# Side-chain swaps in a minibinder against an HsdR N-terminal domain-containing protein

A phenylalanine on a helix near the start of the target chain marks this site, which also offers a tyrosine, several aliphatic side chains and scattered charges. The target is the type I restriction enzyme HsdR N-terminal domain-containing protein of a Saprospiraceae bacterium, possibly a single domain of it, and the binder has 68 residues. All structures and binding outcomes here are computed, not measured.

Target sequence: MNLEKYFTFLKRNEGKIFDPIRKKWFIETKEEIVRQLMLHYLIYELKYGSGRIAVEKRIKLGNTIKRFDIVIYDLHIQPMILIECKSYTLDIKESAIYQIARYNITLKAPYLCITNGLIQNCAYINFTDMKIEKIDSLPYCISG

Starting binder: MLSLEEYIQKVLDRLAELRKKRSKMTEEEIKAEVAKLFKYVRDVREEQKTNSKEIQNMVRAIYDFFLE

This is the structural model for those sequences.
Amino acid sequence: MNLEKYFTFLKRNEGKIFDPIRKKWFIETKEEIVRQLMLHYLIYELKYGSGRIAVEKRIKLGNTIKRFDIVIYDLHIQPMILIECKSYTLDIKESAIYQIARYNITLKAPYLCITNGLIQNCAYINFTDMKIEKIDSLPYCISG
Amino acid sequence: MLSLEEYIQKVLDRLAELRKKRSKMTEEEIKAEVAKLFKYVRDVREEQKTNSKEIQNMVRAIYDFFLE
Repeated sequence: MNLEKYFTFLKRNEGKIFDPIRKKWFIETKEEIVRQLMLHYLIYELKYGSGRIAVEKRIKLGNTIKRFDIVIYDLHIQPMILIECKSYTLDIKESAIYQIARYNITLKAPYLCITNGLIQNCAYINFTDMKIEKIDSLPYCISG
Repeated sequence: MLSLEEYIQKVLDRLAELRKKRSKMTEEEIKAEVAKLFKYVRDVREEQKTNSKEIQNMVRAIYDFFLE
């Protein structure tokens, strides 16, 4: 998971960066850079089609609304992977993945990920026993 | 075999050199140098079998350089 390999492929112009999913130019904050690195990884390495990917998606969780940086949907239009992106200047604590898991009680996405572009903390949730397993990589898009 | 501190210093030294001549470089030249630095760090990561804080700091420094 070397997200930095996609860095020179990002479309950048005068302090803005192009998002291939949202089809717009955004201010290239350090968090936006990480989000775009992750999007390139999902599209070009893991082979997810753009129709499966939502960016900065607001999802109602009971009485609150949570915005997720990236959501990958399965073939049944259910959330499959929830991804949070942080600025590459911020550290990611080992406990951060469990905070994302709390929002996932309602969504039931089996894969969670948080990244700052330097590391990637990913987990798989087994909803049968509610165990959270740390994993080294997210699943490739599989047709079949 | 270099220590992680020596690897970090090599990356920082190269970035300092590139900063001095950045204004005379094309965007393609900058991208090529950045790609070489990322490959260097990937090679260090593979040699060390880890993604230590020192290796992460090398990548962070390269990000900061390219975004300047």

Each mutant is built on the incumbent, the best binder so far, and compared with it.

## Arg42→His/Tyr63→Trp/Asp64→Glu

The mutant Arg42→His/Tyr63→Trp/Asp64→Glu is predicted to weaken binding. On binder helix 3, tryptophan keeps much of the tyrosine's packing but loses target Glu4 and a hydrogen bond to the backbone of target Gly117. Glu64 lacks the aspartate's hydrogen bond to target Tyr88, and on helix 2, His42 only grazes target Asn2, where arginine packs. The cost cannot be assigned to one swap.

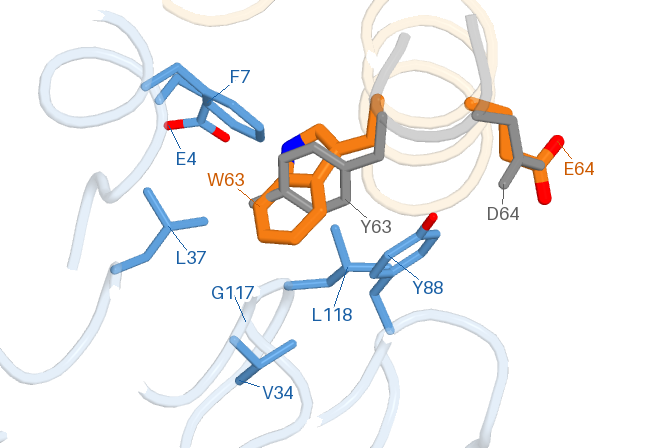
Tyr63→Trp and Asp64→Glu, with old side chains gray, new ones orange and target residues, including Phe7, Tyr88 and Gly117, blue. These views use one predicted model apiece and draw its polar contacts as dashes; a bond that most other predictions lack is treated as absent in the text.

## Glu27→Asp

Glu27→Asp leaves computed binding about the same. This helix 2 glutamate only brushes target Arg12, so little is lost when the shorter aspartate falls out of reach. The starting design remains the incumbent.

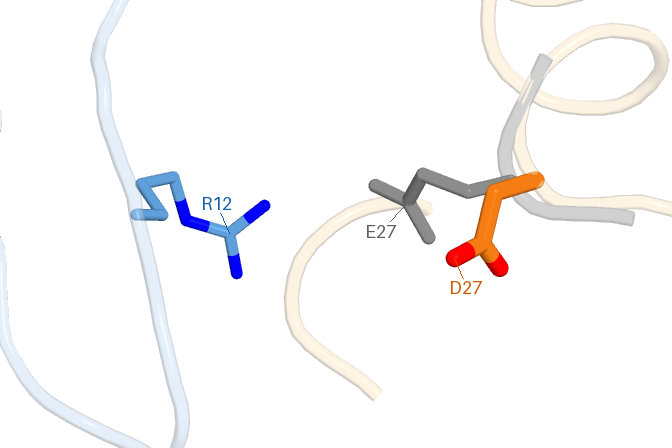
Glu27→Asp with target Arg12.

## Ala35→Leu

With Ala35→Leu, predicted affinity is lower. The larger helix 2 side chain rests on target Thr8, which alanine scarcely reaches. Binder Lys31 also gains that threonine while binder Val34 loses it, suggesting that the bulk rearranges the packing without improving it.

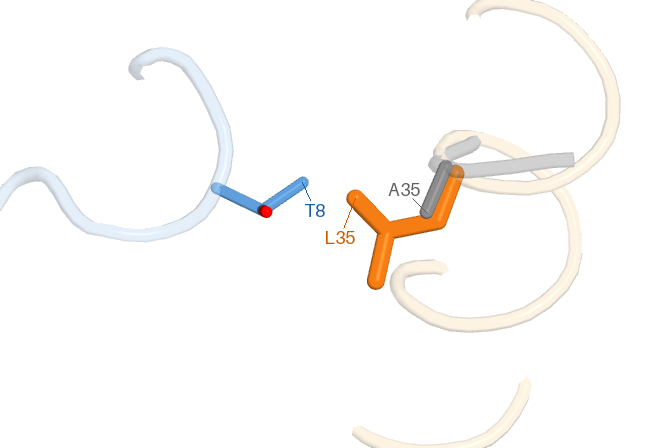
Ala35→Leu with target Thr8.

## Phe38→Ile

Phe38→Ile is expected to enhance affinity, and the mutant becomes the incumbent. Either side chain reaches from helix 2 to target Glu4 and Phe7. With isoleucine, binder Val34 also meets target Phe7 and binder Arg42 meets target Glu4, though the arginine nears the like charge of target Lys5. The smaller, branched residue may let the helix settle more snugly.

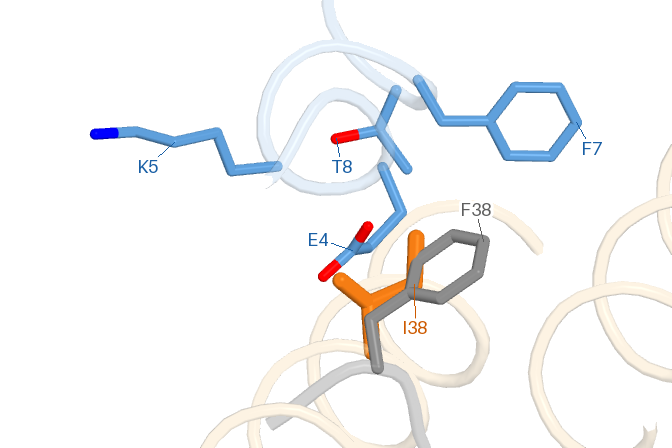
Phe38→Ile with target Glu4, Lys5, Phe7 and Thr8.

## Gln56→Tyr

The predicted effect of Gln56→Tyr is neutral, and the swap is not kept. On helix 3, glutamine lies against target Leu118 and Ile119, whereas tyrosine holds only Leu118. The binder shifts, bringing its Lys31 onto target Phe7 and Thr8 as its Val34 leaves Thr8, so gains and losses may cancel.

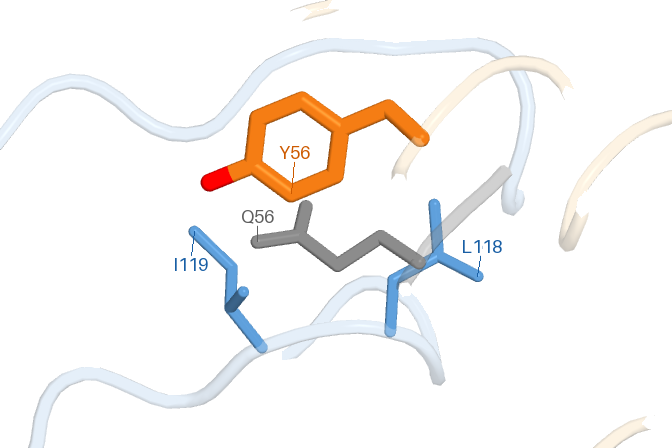
Gln56→Tyr with target Leu118 and Ile119.

## Val34→Phe

Computed binding goes down with Val34→Phe. The ring on helix 2 touches target Phe7 and Thr8, just as valine does, but binder Ile38 loses Phe7 and binder Arg42 loses target Glu4. Crowding is a plausible cause, and a new salt bridge from binder Arg60 to target Asp91 does not compensate.

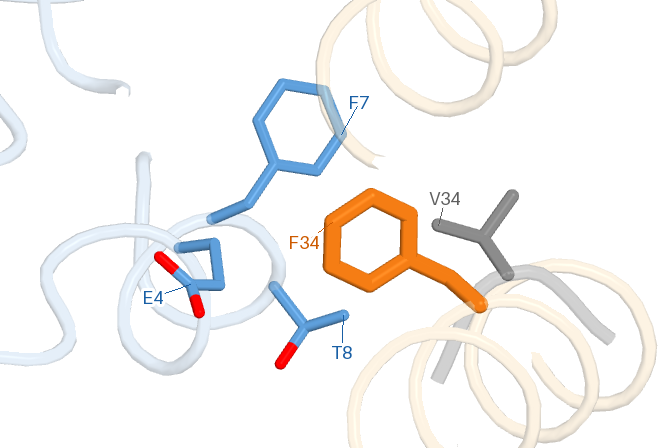
Val34→Phe with target Glu4, Phe7 and Thr8.

## Val59→Phe/Ile62→Trp/Phe66→Trp

Val59→Phe/Ile62→Trp/Phe66→Trp is expected to reduce affinity sharply. Along helix 3, position 59 trades target Leu118 for Glu4, Trp62 presses on target Glu4 and Phe7 where isoleucine hardly touches, and Trp66 adds a backbone hydrogen bond to target Arg12. Meanwhile, binder Val34 comes off target Phe7. Despite the new contacts, three enlarged side chains may be more than this surface accommodates, though none is tested alone.

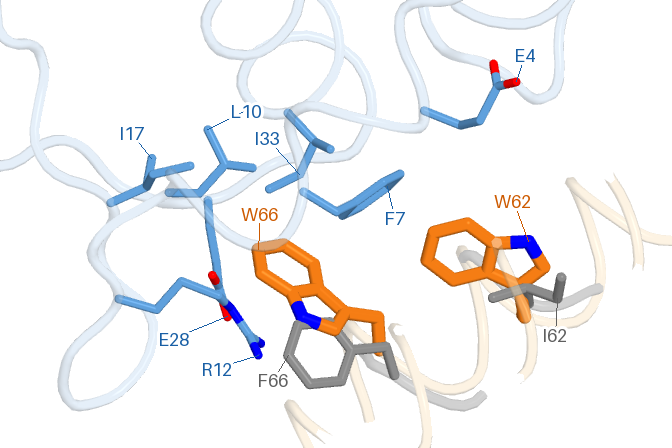
Phe66→Trp and Ile62→Trp with target residues including Glu4, Phe7 and Arg12.

## Arg60→Val

Predicted affinity is essentially unchanged by Arg60→Val, so arginine stays. Valine cannot make the arginine's hydrogen bond from helix 3 to the backbone of target Tyr88, but it still fits against target Tyr88 and Leu118, which may suffice. Binder Tyr63 loses its bond to target Gly117 and its contact with Leu118 at no evident net cost.

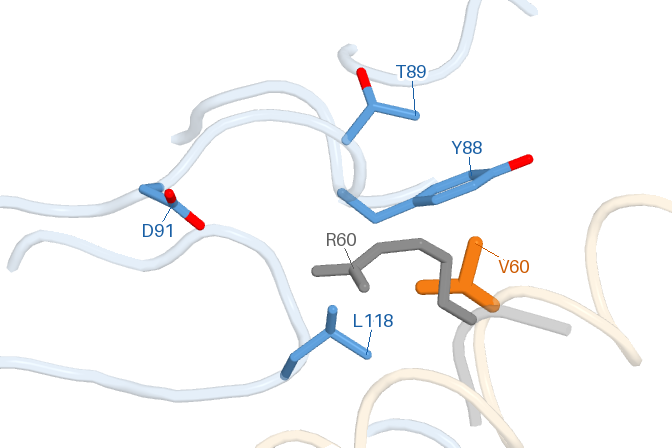
Arg60→Val with target Tyr88, Thr89, Asp91 and Leu118.

## Glu27→Gln/Arg42→Trp/Tyr63→Met

For Glu27→Gln/Arg42→Trp/Tyr63→Met, the predicted effect is strongly negative. Gln27 gives up only a marginal contact, but Trp42 loses the arginine's packing on target Glu4 and Lys5. Flexible Met63 retains target Phe7, Tyr88 and Leu118 while losing Glu4, Leu37 and the Gly117 hydrogen bond. Positions 42 and 63 are the likelier causes, in unknown proportion.

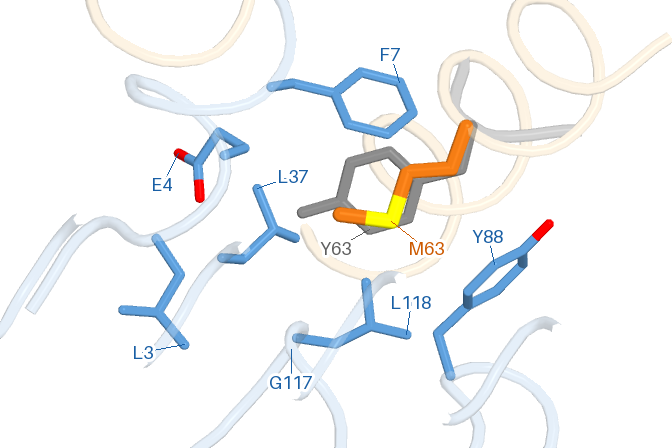
Tyr63→Met with target residues including Phe7, Leu37, Tyr88 and Leu118.

## Arg60→Leu

Arg60→Leu is predicted to weaken binding. Leucine keeps only the packing on target Tyr88 and, unlike valine, misses target Leu118. Binder Tyr63 also loses target Leu37, and binder Asp64 its hydrogen bond to Tyr88. Since valine is equally uncharged, shape is the more probable problem.

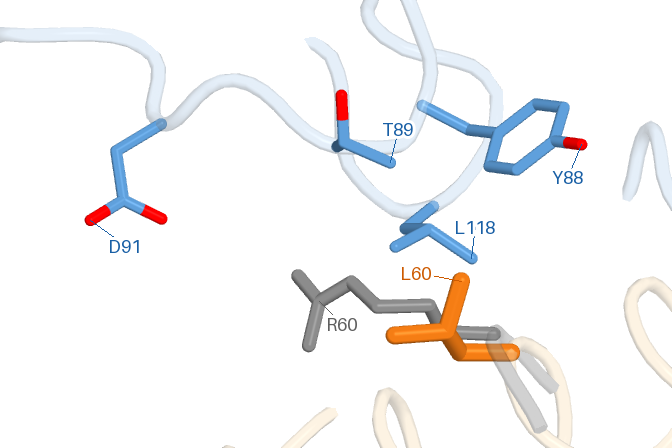
Arg60→Leu with target Tyr88, Thr89, Asp91 and Leu118.

## Ile8→Lys

Computed binding goes up with Ile8→Lys, which joins Ile38 in the incumbent. Neither side chain at this helix 1 position makes a lasting contact with the target, so the contacts do not explain the gain.

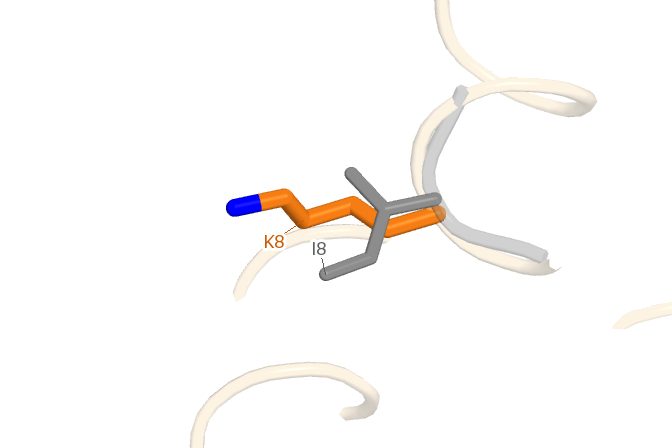
Ile8→Lys, with no target residue near enough to draw.

## Ile38→Phe

The reversal Ile38→Phe is expected to reduce affinity. Phenylalanine still meets target Glu4 and Phe7, but the neighboring contacts that came with isoleucine disappear: binder Val34 leaves Phe7 and binder Arg42 leaves Glu4. The preference for isoleucine thus holds in a second background, perhaps through the seating of helix 2 as a whole.

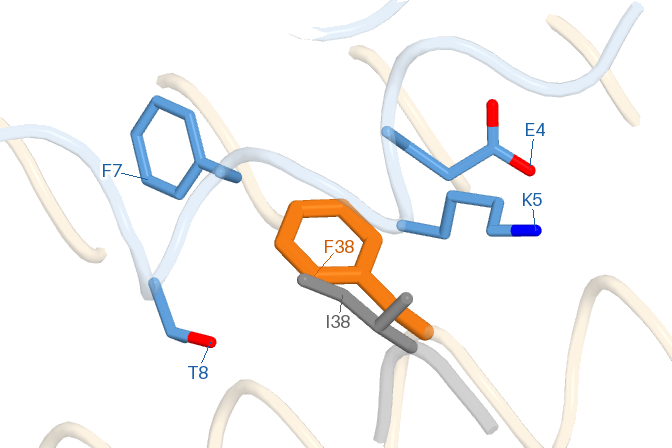
Ile38→Phe with target Glu4, Lys5, Phe7 and Thr8.

## Asp64→Glu

On its own, Asp64→Glu makes no clear difference to computed binding and is not adopted. The longer acid loses the hydrogen bond to target Tyr88 and merely skims that residue and Thr89, while binder Leu67 gains target Arg12. The bond appears dispensable, which points toward the other two swaps in the first mutant.

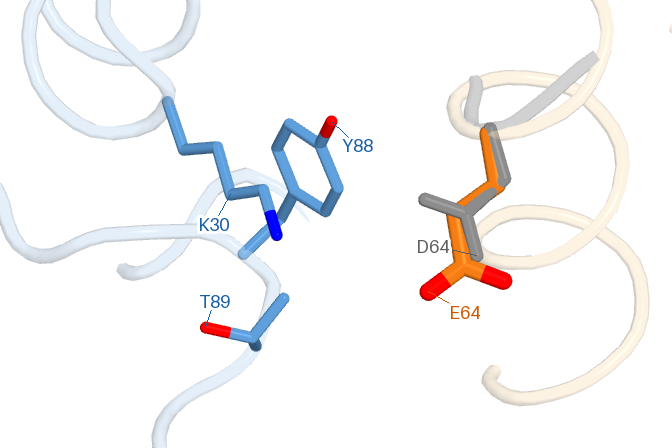
Asp64→Glu with target Lys30, Tyr88 and Thr89.

## Val34→Ala

Val34→Ala has a neutral predicted effect, and the incumbent stands. Alanine gives up target Phe7 and only just reaches Thr8, while binder Arg45 gains packing on target Asn2. Valine's own contacts therefore seem to matter little, and the position tolerates a methyl group better than a ring.

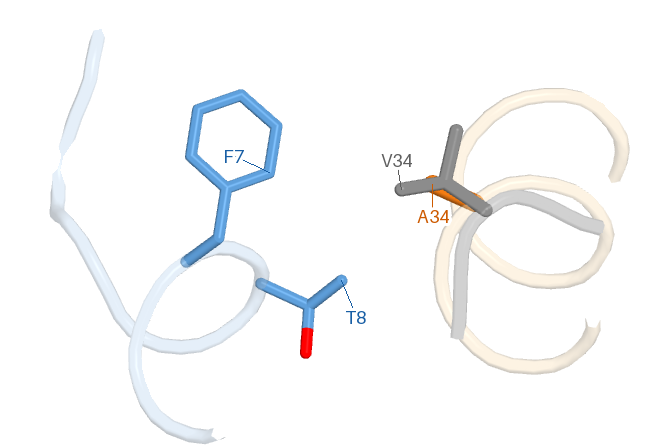
Val34→Ala with target Phe7 and Thr8.

## Arg60→Lys

With Arg60→Lys, predicted affinity holds level, and arginine is retained. Lysine preserves the positive charge and lies along target Tyr88, Thr89 and Leu118. As with valine, the missing hydrogen bond to the Tyr88 backbone carries no apparent penalty.

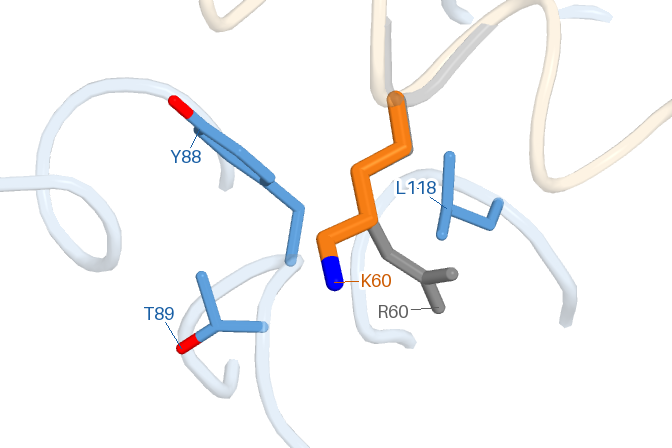
Arg60→Lys with target Tyr88, Thr89 and Leu118.

## Arg60→Ile

Arg60→Ile is expected to leave affinity much as it is and is not carried forward. Binder Tyr63 loses the same contacts as with valine, and binder Asp64 gains a salt bridge to target Lys30. Isoleucine itself touches both target Tyr88 and Leu118, a pairing shared by every tolerated residue here and absent with leucine.

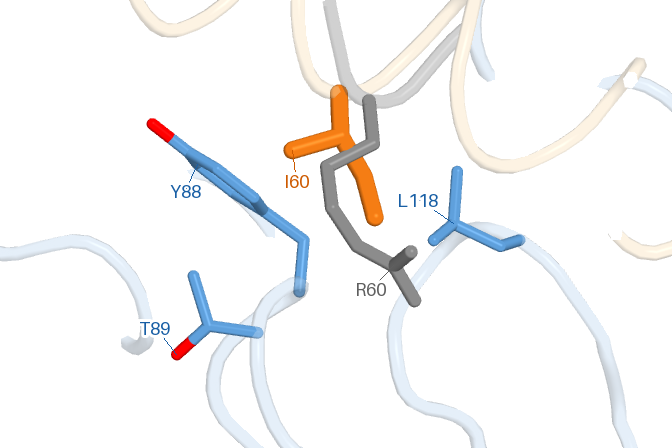
Arg60→Ile with target Tyr88, Thr89 and Leu118.

## Tyr63→His

Predicted affinity is far lower with Tyr63→His. The smaller, more polar ring keeps target Phe7 and Tyr88 but loses Glu4, Leu37, Leu118 and the Gly117 hydrogen bond. This single swap isolates the importance of binder Tyr63. Because two neutral mutants at position 60 also lack that bond, the tyrosine's broad packing probably matters more than the bond alone.

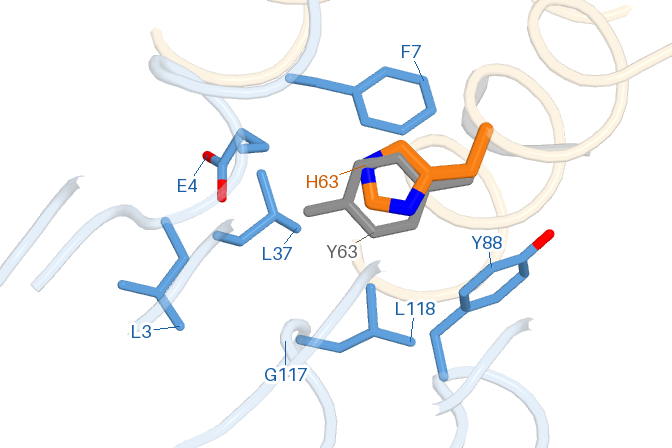
Tyr63→His with target residues including Phe7, Leu37, Tyr88 and Gly117.

## Arg45→Asn/Val59→Ile/Leu67→Met

Arg45→Asn/Val59→Ile/Leu67→Met is predicted to strengthen binding, and all three swaps are kept. On helix 2, Asn45 gives up a hydrogen bond to target Asn2 and a salt bridge to target Glu4. On helix 3, Ile59 keeps target Leu118 but leaves Glu4. Met67 leaves target Phe7, retains Ile33 and Tyr88, and extends to Glu28, Thr29 and Lys30.

Elsewhere, binder Lys31 gains target Phe7 and binder Glu27 forms a salt bridge with target Arg12, although binder Arg22 brings a like charge near that arginine. The reach of the unbranched methionine may help, but no swap can be credited separately.

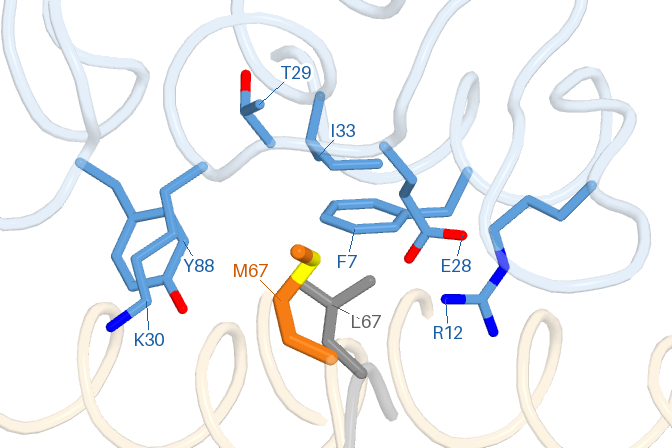
Leu67→Met with target residues including Glu28, Thr29, Lys30, Ile33 and Tyr88.

## Ile8→Lys/Phe38→Ile/Arg45→Asn/Val59→Ile/Leu67→Met

The best design overall combines these five swaps. Its predicted affinity is far higher than that of the starting binder, and its interface is modelled with confidence.

Final binder: MLSLEEYKQKVLDRLAELRKKRSKMTEEEIKAEVAKLIKYVRDVNEEQKTNSKEIQNMIRAIYDFFME

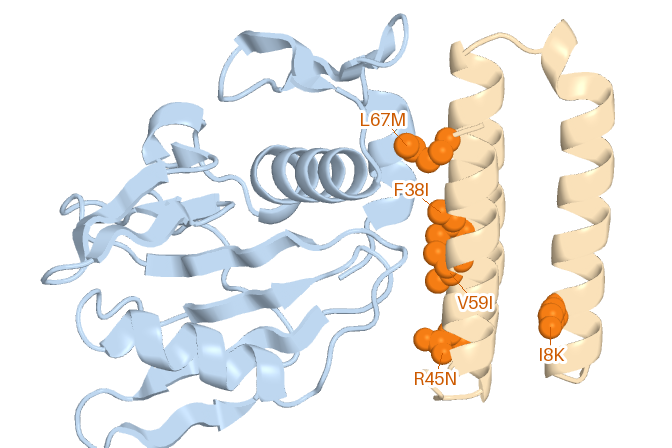
The whole final complex, with the target pale blue, the binder pale orange and side chains that differ from the start as orange spheres.

The predictions favor a binder anchored by tyrosine at position 63, set among target Phe7, Ile33, Leu37, Tyr88 and Leu118 and hydrogen-bonded to the Gly117 backbone. They prefer isoleucine to phenylalanine at binder position 38, against target Glu4 and Phe7. Position 60 accepts arginine, lysine, valine or isoleucine, each spanning target Tyr88 and Leu118. Binder Asn45, Ile59 and Met67 are favored as a set, and binder Lys8 for reasons not visible at the interface.

The predictions disfavor replacing binder Tyr63, placing leucine at 35 or 60, and adding aromatic bulk at 34 or jointly at 59, 62 and 66. Around target Phe7, they appear to reward side chains that fit alongside their neighbors more than side chains that are simply larger.